What an antibody needs to bind a bacterial ribbon-helix-helix protein

A lone tyrosine stands out in this largely helical, glutamate-rich site on a bacterial ribbon-helix-helix domain-containing protein. The binder is an antibody Fv. However plausible they look, the structures and binding effects described here are computed, not measured.

Target: MEKRSVSLAGHRTSVALEPEFWQAIDEIAAERGVSLAGLIAEIDRSRDETNLASALRLMVLARYRPSPGTGD

Starting design: VH: QVQLVQSGAEVKKPGASVKVSCKAFGYTFTRYSMHWVRQAPGQGLEWVGWIHTFLGNTRYAQKFQGRVTMTRDTSISTAYMELSRLRSDDTAVYYCARSSSSSGSIRLDYWGQGTMVTVSS VL: DIQMTQSPSSVSASVGDRVTIACQASQSIYNYLNWYQQRPGKAPQLLIYKASTLQSGVPSRFSGSGSGTDFTLTINSLQPEDFATYYCQQSDKVPFTFGGGTKLEIK

Folding the sequences together gives this model.
């Protein structure tokens, strides 16, 4: 688990994710040309009752869309 | 003792394809993305793309889109870059480089020794 | 694409000198700038990331500064092993473009 502190709407928030997910999130931010804090803030605003870490993991998984039964 | 060991030099004709391998040692392969960077003789560095070694997601620089494919085999800790429809200006040393993003900054902390690909008729 | 411009393209210096190398981005990249050293015939090696953070194992005579569009690599008390080509790279936005390089030669 890797913990990062980010500022969201003027408040510091700590998020803990596995390094594999942080790598993907940093890559998504670079693809979109937005800051890490900006990307996290976008996900934070759009999540319903899902905690922030789970919402971020789901965003990463949605980018990877393997066919069922491929095993990848 | 992180180490990236690449496959040997290749000589190709225009129109052919080349596939370069990069085997990782000394770390958990799936915890770091792999980038590919090339360098034409006497020239600077050029970013080709990356692969997320756990998820398999890729991103390529626009000029290589449609000609490059990056893959990996997690069972043998190996990343691959295949470049098709080769032309003489693809002659370069091709490097794999491990991507770290700890502290929120993407950087290439360990590099393979490079693979010379020569494209000539 | 974000263009990275390095200056000078080459510099001659003596052991013990202080050398500075500049890197300019075509738009703000905040502090997402890396510096690499490439010795002749070798792969590049990471020196500095996030503009000013030294990579583990890099001697303290190397330092980086800057933010936004203007960045500097400084080598204090130049050593024989420092004669190499230096590249900056932005890591803010895909594609992760490099500067053209600065060749540091022994006088």
């Amino acid at each position: 688990m890797e913990k990062r502190s980010v500022s969201l709407a003027g408040h510091r928030t700590s998020v803990a994710l596995e390094p594999e997910f942080w790598q993907a999130i940093d890559e998504i931010a670079a693809e979109r040309g937005v800051s890490l804090a900006g990307l996290i803030a976008e996900i934070d605003r759009s999540r319903d009752e899902t905690n922030l870490a789970s919402a971020l993991r789901l965003m990463v998984l949605a980018r990877y869309r393997p066919s069922p039964g491929t095993g990848d | 003792q992180v180490q990236l060991v690449q496959s040997g030099a290749e000589v190709k004709k225009p129109g052919a394809s080349v596939k370069v391998s990069c085997k990782a040692f000394g770390y958990t392969f799936t915890r770091y993305s792999m980038h590919w960077v090339r360098q034409a003789p006497g020239q600077g560095l050029e970013w080709v793309g990356w692969i997320h070694t756990f998820l398999g997601n890729t991103r390529y620089a626009q000029k290589f889109q449609g000609r490059v494919t990056m893959t990996r085999d997690t069972s043998i800790s190996t990343a691959y870059m295949e470049l098709s429809r080769l032309r003489s200006d693809d002659t370069a040393v091709y490097y794999c480089a491990r991507s770290s993003s700890s502290s929120g900054s993407i950087r290439l902390d360990y590099w393979g020794q490079g693979t010379m690909v020569t494209v000539s008729s | 694409d974000i263009q990275m411009t390095q200056s000078p393209s080459s510099v001659s210096a003596s052991v013990g000198d202080r050398v500075t190398i500049a890197c300019q981005a075509s738009q703000s990249i905040y502090n997402y700038l890396n510096w690499y050293q490439q010795r002749p015939g070798k792969a590049p090696q990471l020196l500095i990331y996030k503009a000013s953070t030294l990579q583990s194992g890099v001697p303290s005579r190397f330092s980086g500064s800057g933010s936004g569009t203007d960045f500097t690599l400084t080598i204090n008390s130049l050593q024989p092993e420092d004669f190499a080509t230096y590249y900056c790279q932005q890591s803010d936005k895909v594609p992760f473009t490099f500067g053209g390089g600065t060749k540091l030669e022994i006088k």

Numbering is sequential along each chain. Binder residues are marked heavy or light, and all others belong to the target. Each variant is built on the incumbent, the best design so far.

Variant 1. Combining heavy Arg31→Gln, His52→Ile and Ser102→Pro produces far looser predicted binding than the incumbent. Originally, heavy Arg31 rests against Pro19, heavy His52 hydrogen-bonds to the Glu20 backbone and contacts Ala24, and heavy Ser102 grazes Glu2 and Arg4. Isoleucine cannot supply that hydrogen bond, but the variant has no reliable structure and the blame cannot be divided.

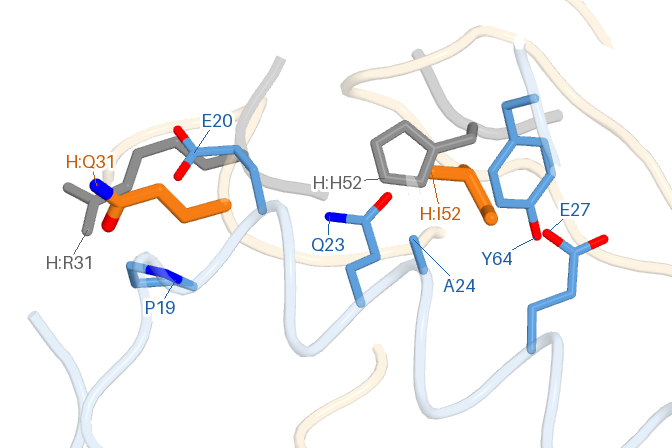
Heavy His52→Ile and Arg31→Gln near Pro19, Glu20 and Ala24, with old side chains gray, new ones orange and target residues blue. Throughout, dashed lines are the polar contacts of just the one model drawn; a bond that most other predictions lack is treated as absent in the text.

Variant 2. For the binder carrying heavy Arg31→Gln alone, predicted association is disfavored relative to the incumbent. Its placement on the target is uncertain. Arginine lies against Pro19, next to acidic Glu20, so glutamine may give up both reach and a useful positive charge.

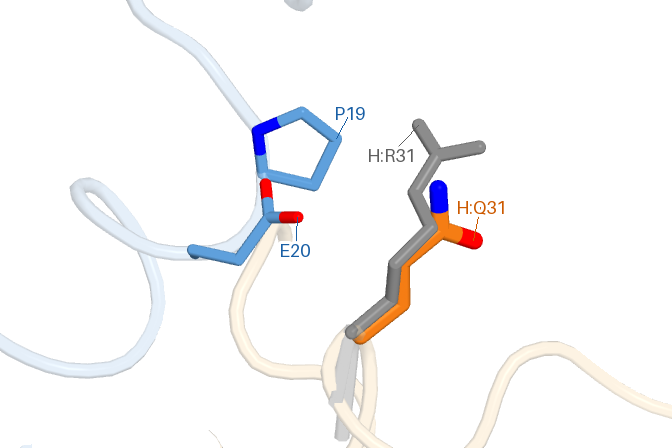
Heavy Arg31→Gln, overlaid on the incumbent's pose beside Pro19 and Glu20.

Variant 3. The predicted affinity of heavy Ser33→Val comes out far behind the incumbent's. This CDR-H1 serine sits against Gln23 and hydrogen-bonds to Glu27. No dependable complex emerges with valine, whose lack of a hydroxyl is a likely cause.

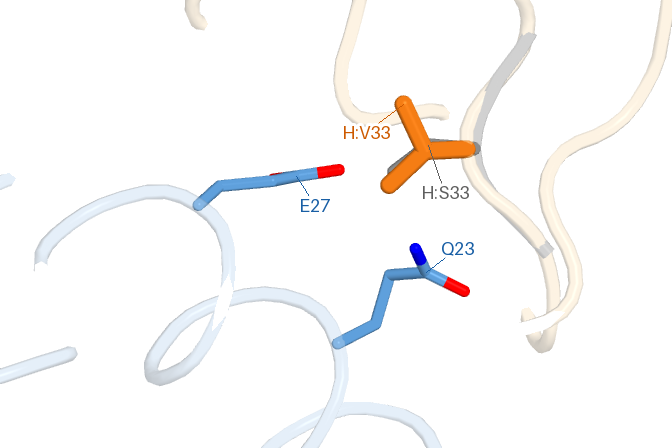
Heavy Ser33→Val, overlaid on the incumbent's pose beside Gln23 and Glu27.

Variant 4. Heavy Ser102→Lys produces about the same predicted binding as the incumbent and is not kept. Like serine, lysine only brushes Glu2 and Arg4, which suggests a peripheral position in CDR-H3. A salt bridge appears between heavy Arg31 and Glu20, with no evident net benefit.

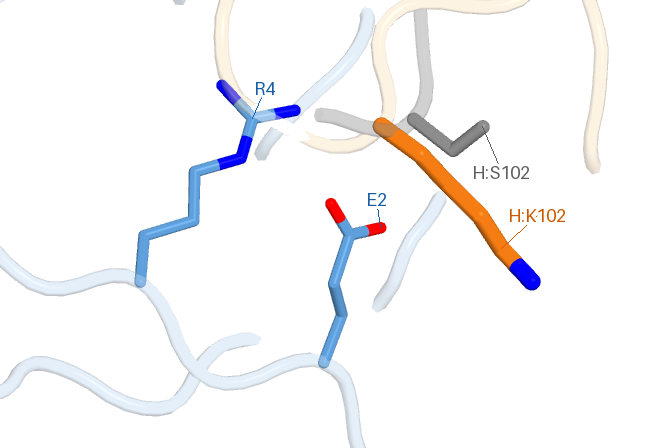
Heavy Ser102→Lys with Glu2 and Arg4.

Variant 5. With heavy Arg31→Asn, His52→Ile and Ser100→Trp, predicted association is strongly disfavored relative to the incumbent. The side chains that meet Pro19 and the Glu20 backbone are replaced again, and a bulky indole arrives where serine just reaches Gln23. Lost contacts or crowding could be responsible, but there is no trustworthy structure to decide.

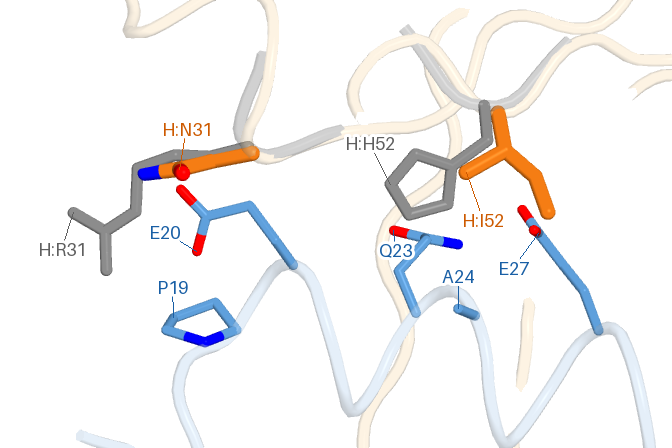
Heavy His52→Ile and Arg31→Asn, overlaid on the incumbent's pose near Pro19, Glu20 and Ala24.

Variant 6. Set against the incumbent, the computed affinity of heavy Ser33→Asp comes out far behind. The binding geometry is unresolved, but aspartate would put a negative charge where serine hydrogen-bonds to Glu27. Taken with valine, this suggests that neither modest size nor polarity suffices, and that the glutamate needs a donor.

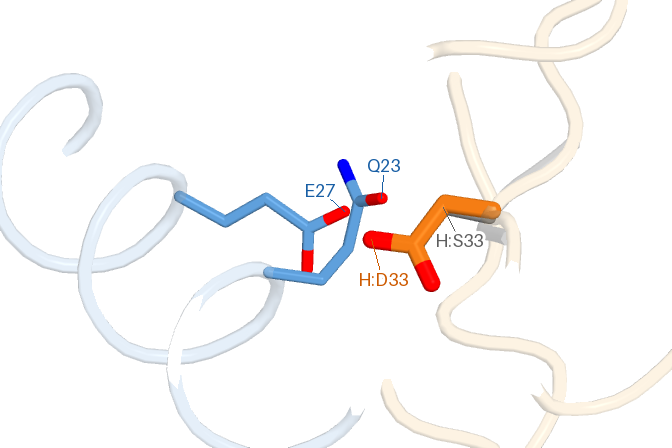
Heavy Ser33→Asp, overlaid on the incumbent's pose beside Gln23 and Glu27.

Variant 7. Heavy Leu55→Tyr, heavy Ser99→Ala and light Phe96→Trp together produce much looser predicted binding than the incumbent. The original residues respectively touch Tyr64, hydrogen-bond to Gln23 and lie against Ala30. Two side chains grow and one loses its hydroxyl, and without a settled complex none can be singled out.

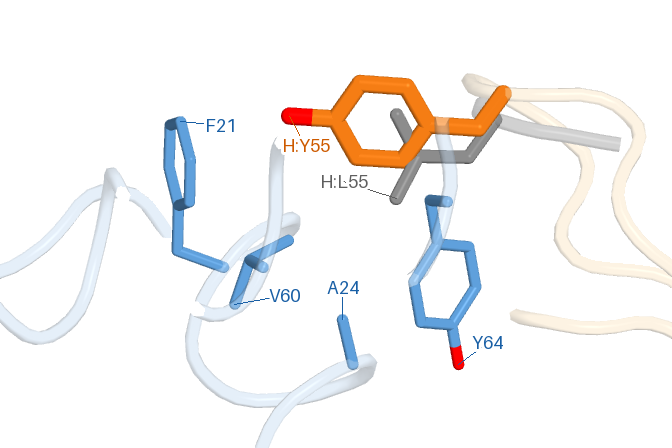
Heavy Leu55→Tyr with Phe21, Ala24, Val60 and Tyr64.

Variant 8. For the binder carrying heavy Arg31→Tyr, modelled association is heavily disfavored relative to the incumbent. Aromatic rings often stack well on proline, yet offering one to Pro19 yields no convincing arrangement. Since glutamine also falls short, a long, flexible cation seems the better match.

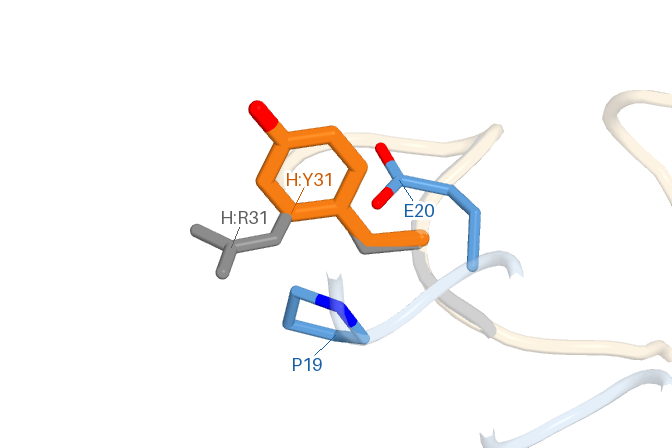
Heavy Arg31→Tyr, overlaid on the incumbent's pose beside Pro19 and Glu20.

Variant 9. The predicted affinity of light Asp92→Leu comes out ahead, and this variant becomes the incumbent. The CDR-L3 aspartate hardly reaches Ala30, whereas leucine settles against the target loop at Gly33 and Val34. A nonpolar side chain probably suits this uncharged patch well enough to outweigh a lost contact between light Val94 and Glu31.

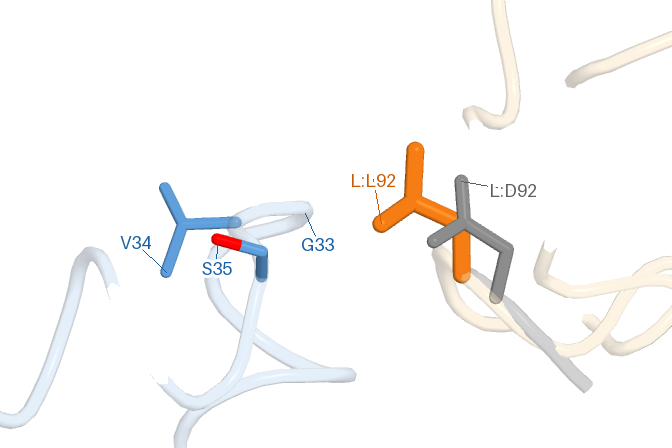
Light Asp92→Leu with Gly33, Val34 and Ser35.

Variant 10. Heavy Ser102→Gln with light Tyr32→Thr and light Val94→Arg produces far looser computed binding than the incumbent. Light Tyr32 normally leans on Ser35 and hydrogen-bonds to the Leu36 backbone, while light Val94 fits against Ala30 and shares a backbone hydrogen bond with it. Threonine may be too short and arginine too large, though the mutations are confounded and the variant cannot be placed reliably.

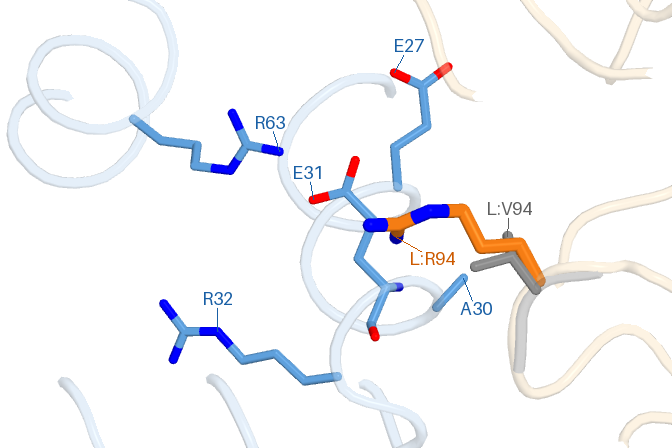
Light Val94→Arg, overlaid on the incumbent's pose near Glu27, Ala30, Glu31, Arg32 and Arg63.

Variant 11. With light Tyr32→Leu, predicted association is disfavored relative to the incumbent. Leucine keeps neither the Ser35 contact nor the bond to Leu36, and finds no lasting substitute. Hydrophobicity alone appears insufficient at this CDR-L1 position, where tyrosine holds a hydroxyl at the end of a rigid ring.

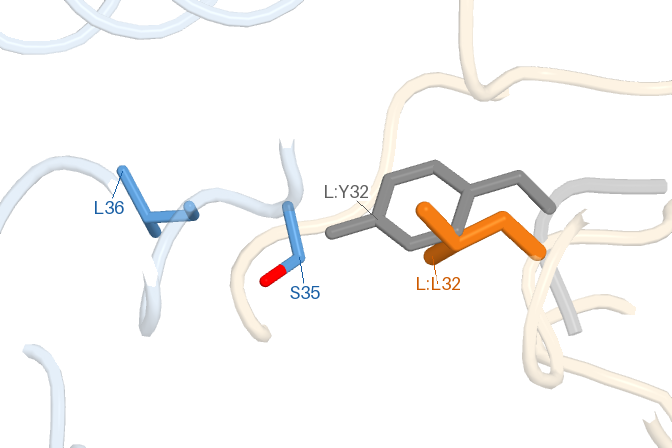
Light Tyr32→Leu with Ser35 and Leu36.

Variant 12. The expected affinity of heavy Asn57→Asp comes out behind the incumbent's. Both side chains contact Tyr64, but aspartate brings a negative charge close to Glu31. Because the shape hardly changes, repulsion is the natural inference.

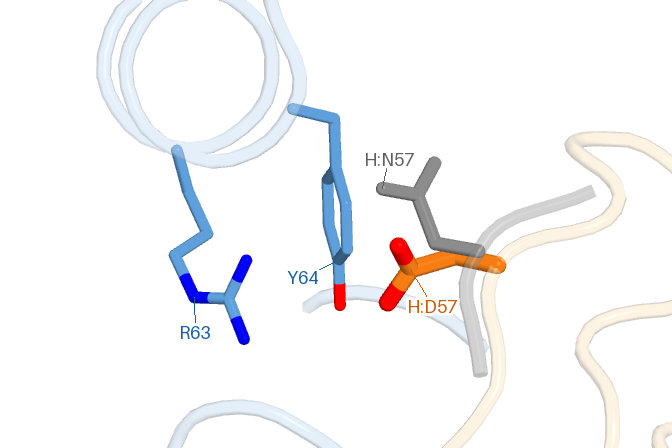
Heavy Asn57→Asp with Arg63 and Tyr64.

Variant 13. Heavy Thr58→Ala produces tighter predicted binding than the incumbent and is carried forward. Neither residue at this CDR-H2 position keeps contact with the target. Elsewhere, the backbones of heavy Thr30 and heavy Thr53 gain hydrogen bonds to Gln23, and light Val94 regains Glu31, while heavy Trp50 loses Glu31 and heavy Ile106 loses Glu27. The loops may be resettling, but the contacts offer no direct explanation.

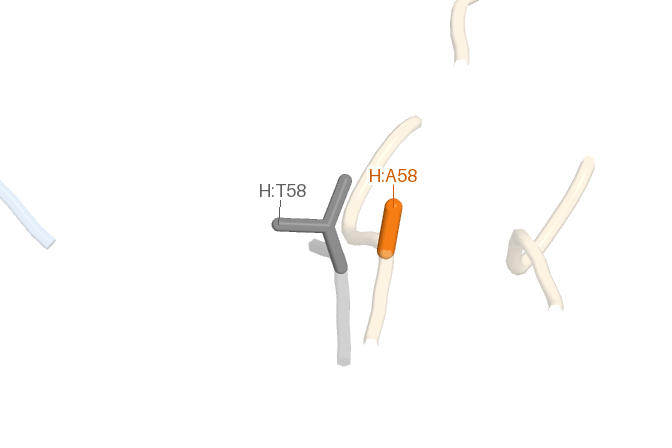
Heavy Thr58→Ala, with no target residue near enough to draw.

Variant 14. For the binder carrying heavy Leu55→Phe, predicted association is favored over the incumbent, and the mutation is kept. Leucine reaches only Tyr64, whereas phenylalanine also meets Phe21, Val60 and Leu61. Its broad ring plausibly covers more of this hydrophobic patch between helices. Other contacts shift too: heavy His52 gains Tyr64, heavy Trp50 regains Glu31, and Gln23 trades hydrogen bonds with heavy Thr30 and heavy His52 for one with the heavy Ser33 backbone. Tyrosine at heavy 55 comes with other mutations in variant 7, so its own effect remains unknown.

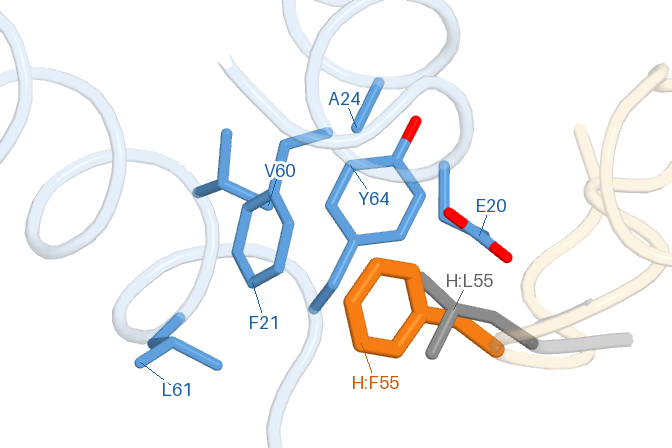
Heavy Leu55→Phe with Phe21, Val60, Leu61 and Tyr64.

Variant 15. The computed affinity of the heavy Met34→Ile, Arg59→Lys and Arg107→Leu variant comes out ahead of the incumbent's, and all three mutations are retained. Lysine preserves arginine's positive charge and its contact with Glu31, while heavy positions 34 and 107 have no stable target contact before or after. Heavy Ser101 even loses some interactions with Arg4, Gln23 and Asp26. The contacts do not explain the gain, and no single mutation earns the credit.

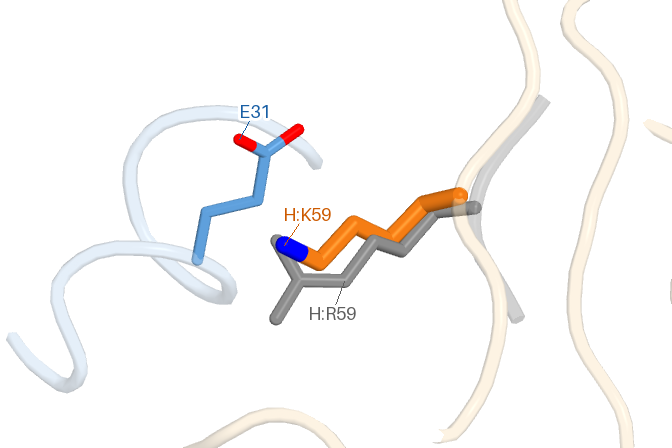
Heavy Arg59→Lys with Glu31.

Variant 16. Heavy Ser33→Val, now made in the current incumbent, produces far looser predicted binding. This time the structure is interpretable: valine touches Gln23 but makes no hydrogen bond to Glu27. Heavy Phe55 also slips from Leu61 and heavy Ile106 from Glu27, and new contacts with Ala24, Glu27 and Ala30 do not compensate. The same result in two backgrounds strengthens the case for the hydroxyl.

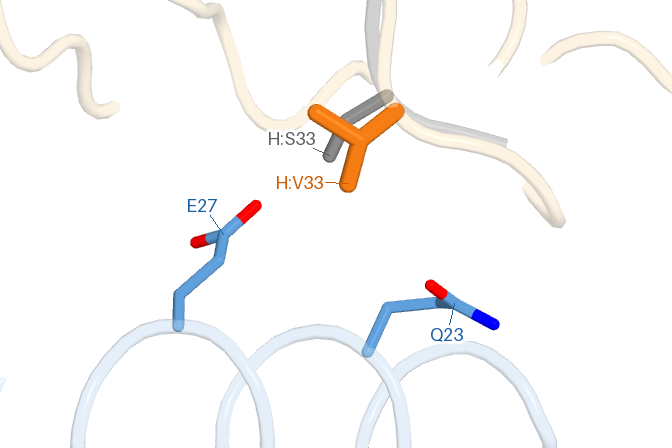
Heavy Ser33→Val with Gln23 and Glu27.

Variant 17. With light Tyr32→Asp, predicted association is strongly disfavored relative to the incumbent. The contacts with Ser35 and Leu36 vanish, and light Leu92 also leaves Gly33 and Val34. Both leucine and aspartate seem to lack tyrosine's reach, and the wider loss along the target loop may explain aspartate's larger penalty.

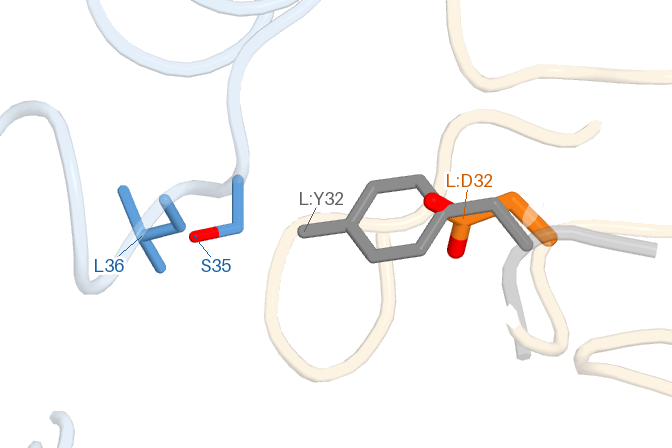
Light Tyr32→Asp with Ser35 and Leu36.

The best design overall is variant 15, which carries light Asp92→Leu and heavy Met34→Ile, Leu55→Phe, Thr58→Ala, Arg59→Lys and Arg107→Leu. It is predicted to bind far better than the starting design, and its interface is modelled with confidence.

Final design: VH: QVQLVQSGAEVKKPGASVKVSCKAFGYTFTRYSIHWVRQAPGQGLEWVGWIHTFFGNAKYAQKFQGRVTMTRDTSISTAYMELSRLRSDDTAVYYCARSSSSSGSILLDYWGQGTMVTVSS VL: DIQMTQSPSSVSASVGDRVTIACQASQSIYNYLNWYQQRPGKAPQLLIYKASTLQSGVPSRFSGSGSGTDFTLTINSLQPEDFATYYCQQSLKVPFTFGGGTKLEIK

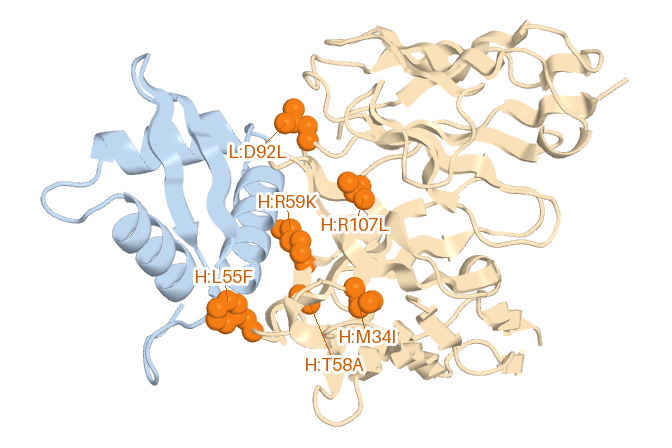
The whole final complex, with the target pale blue, the binder pale orange and side chains that differ from the start as orange spheres.

The predictions favor a binder that joins specific hydrogen bonds to nonpolar cover of two patches. They prefer phenylalanine at heavy 55, against Phe21, Val60, Leu61 and Tyr64, and leucine at light 92, against Gly33 and Val34. The best-supported polar anchors are serine at heavy 33 for Glu27 and tyrosine at light 32 for the Leu36 backbone, with arginine preferred at heavy 31 beside Pro19.

Heavy His52 at Glu20, heavy Lys59 at Glu31, and light Val94 and light Phe96 at Ala30 also carry the modelled interface, although no variant tests them singly. Alanine at heavy 58 appears to help indirectly. The predictions argue against replacing the anchors with aliphatic side chains, and against bringing aspartate to this acidic site at heavy 33, heavy 57 or light 32.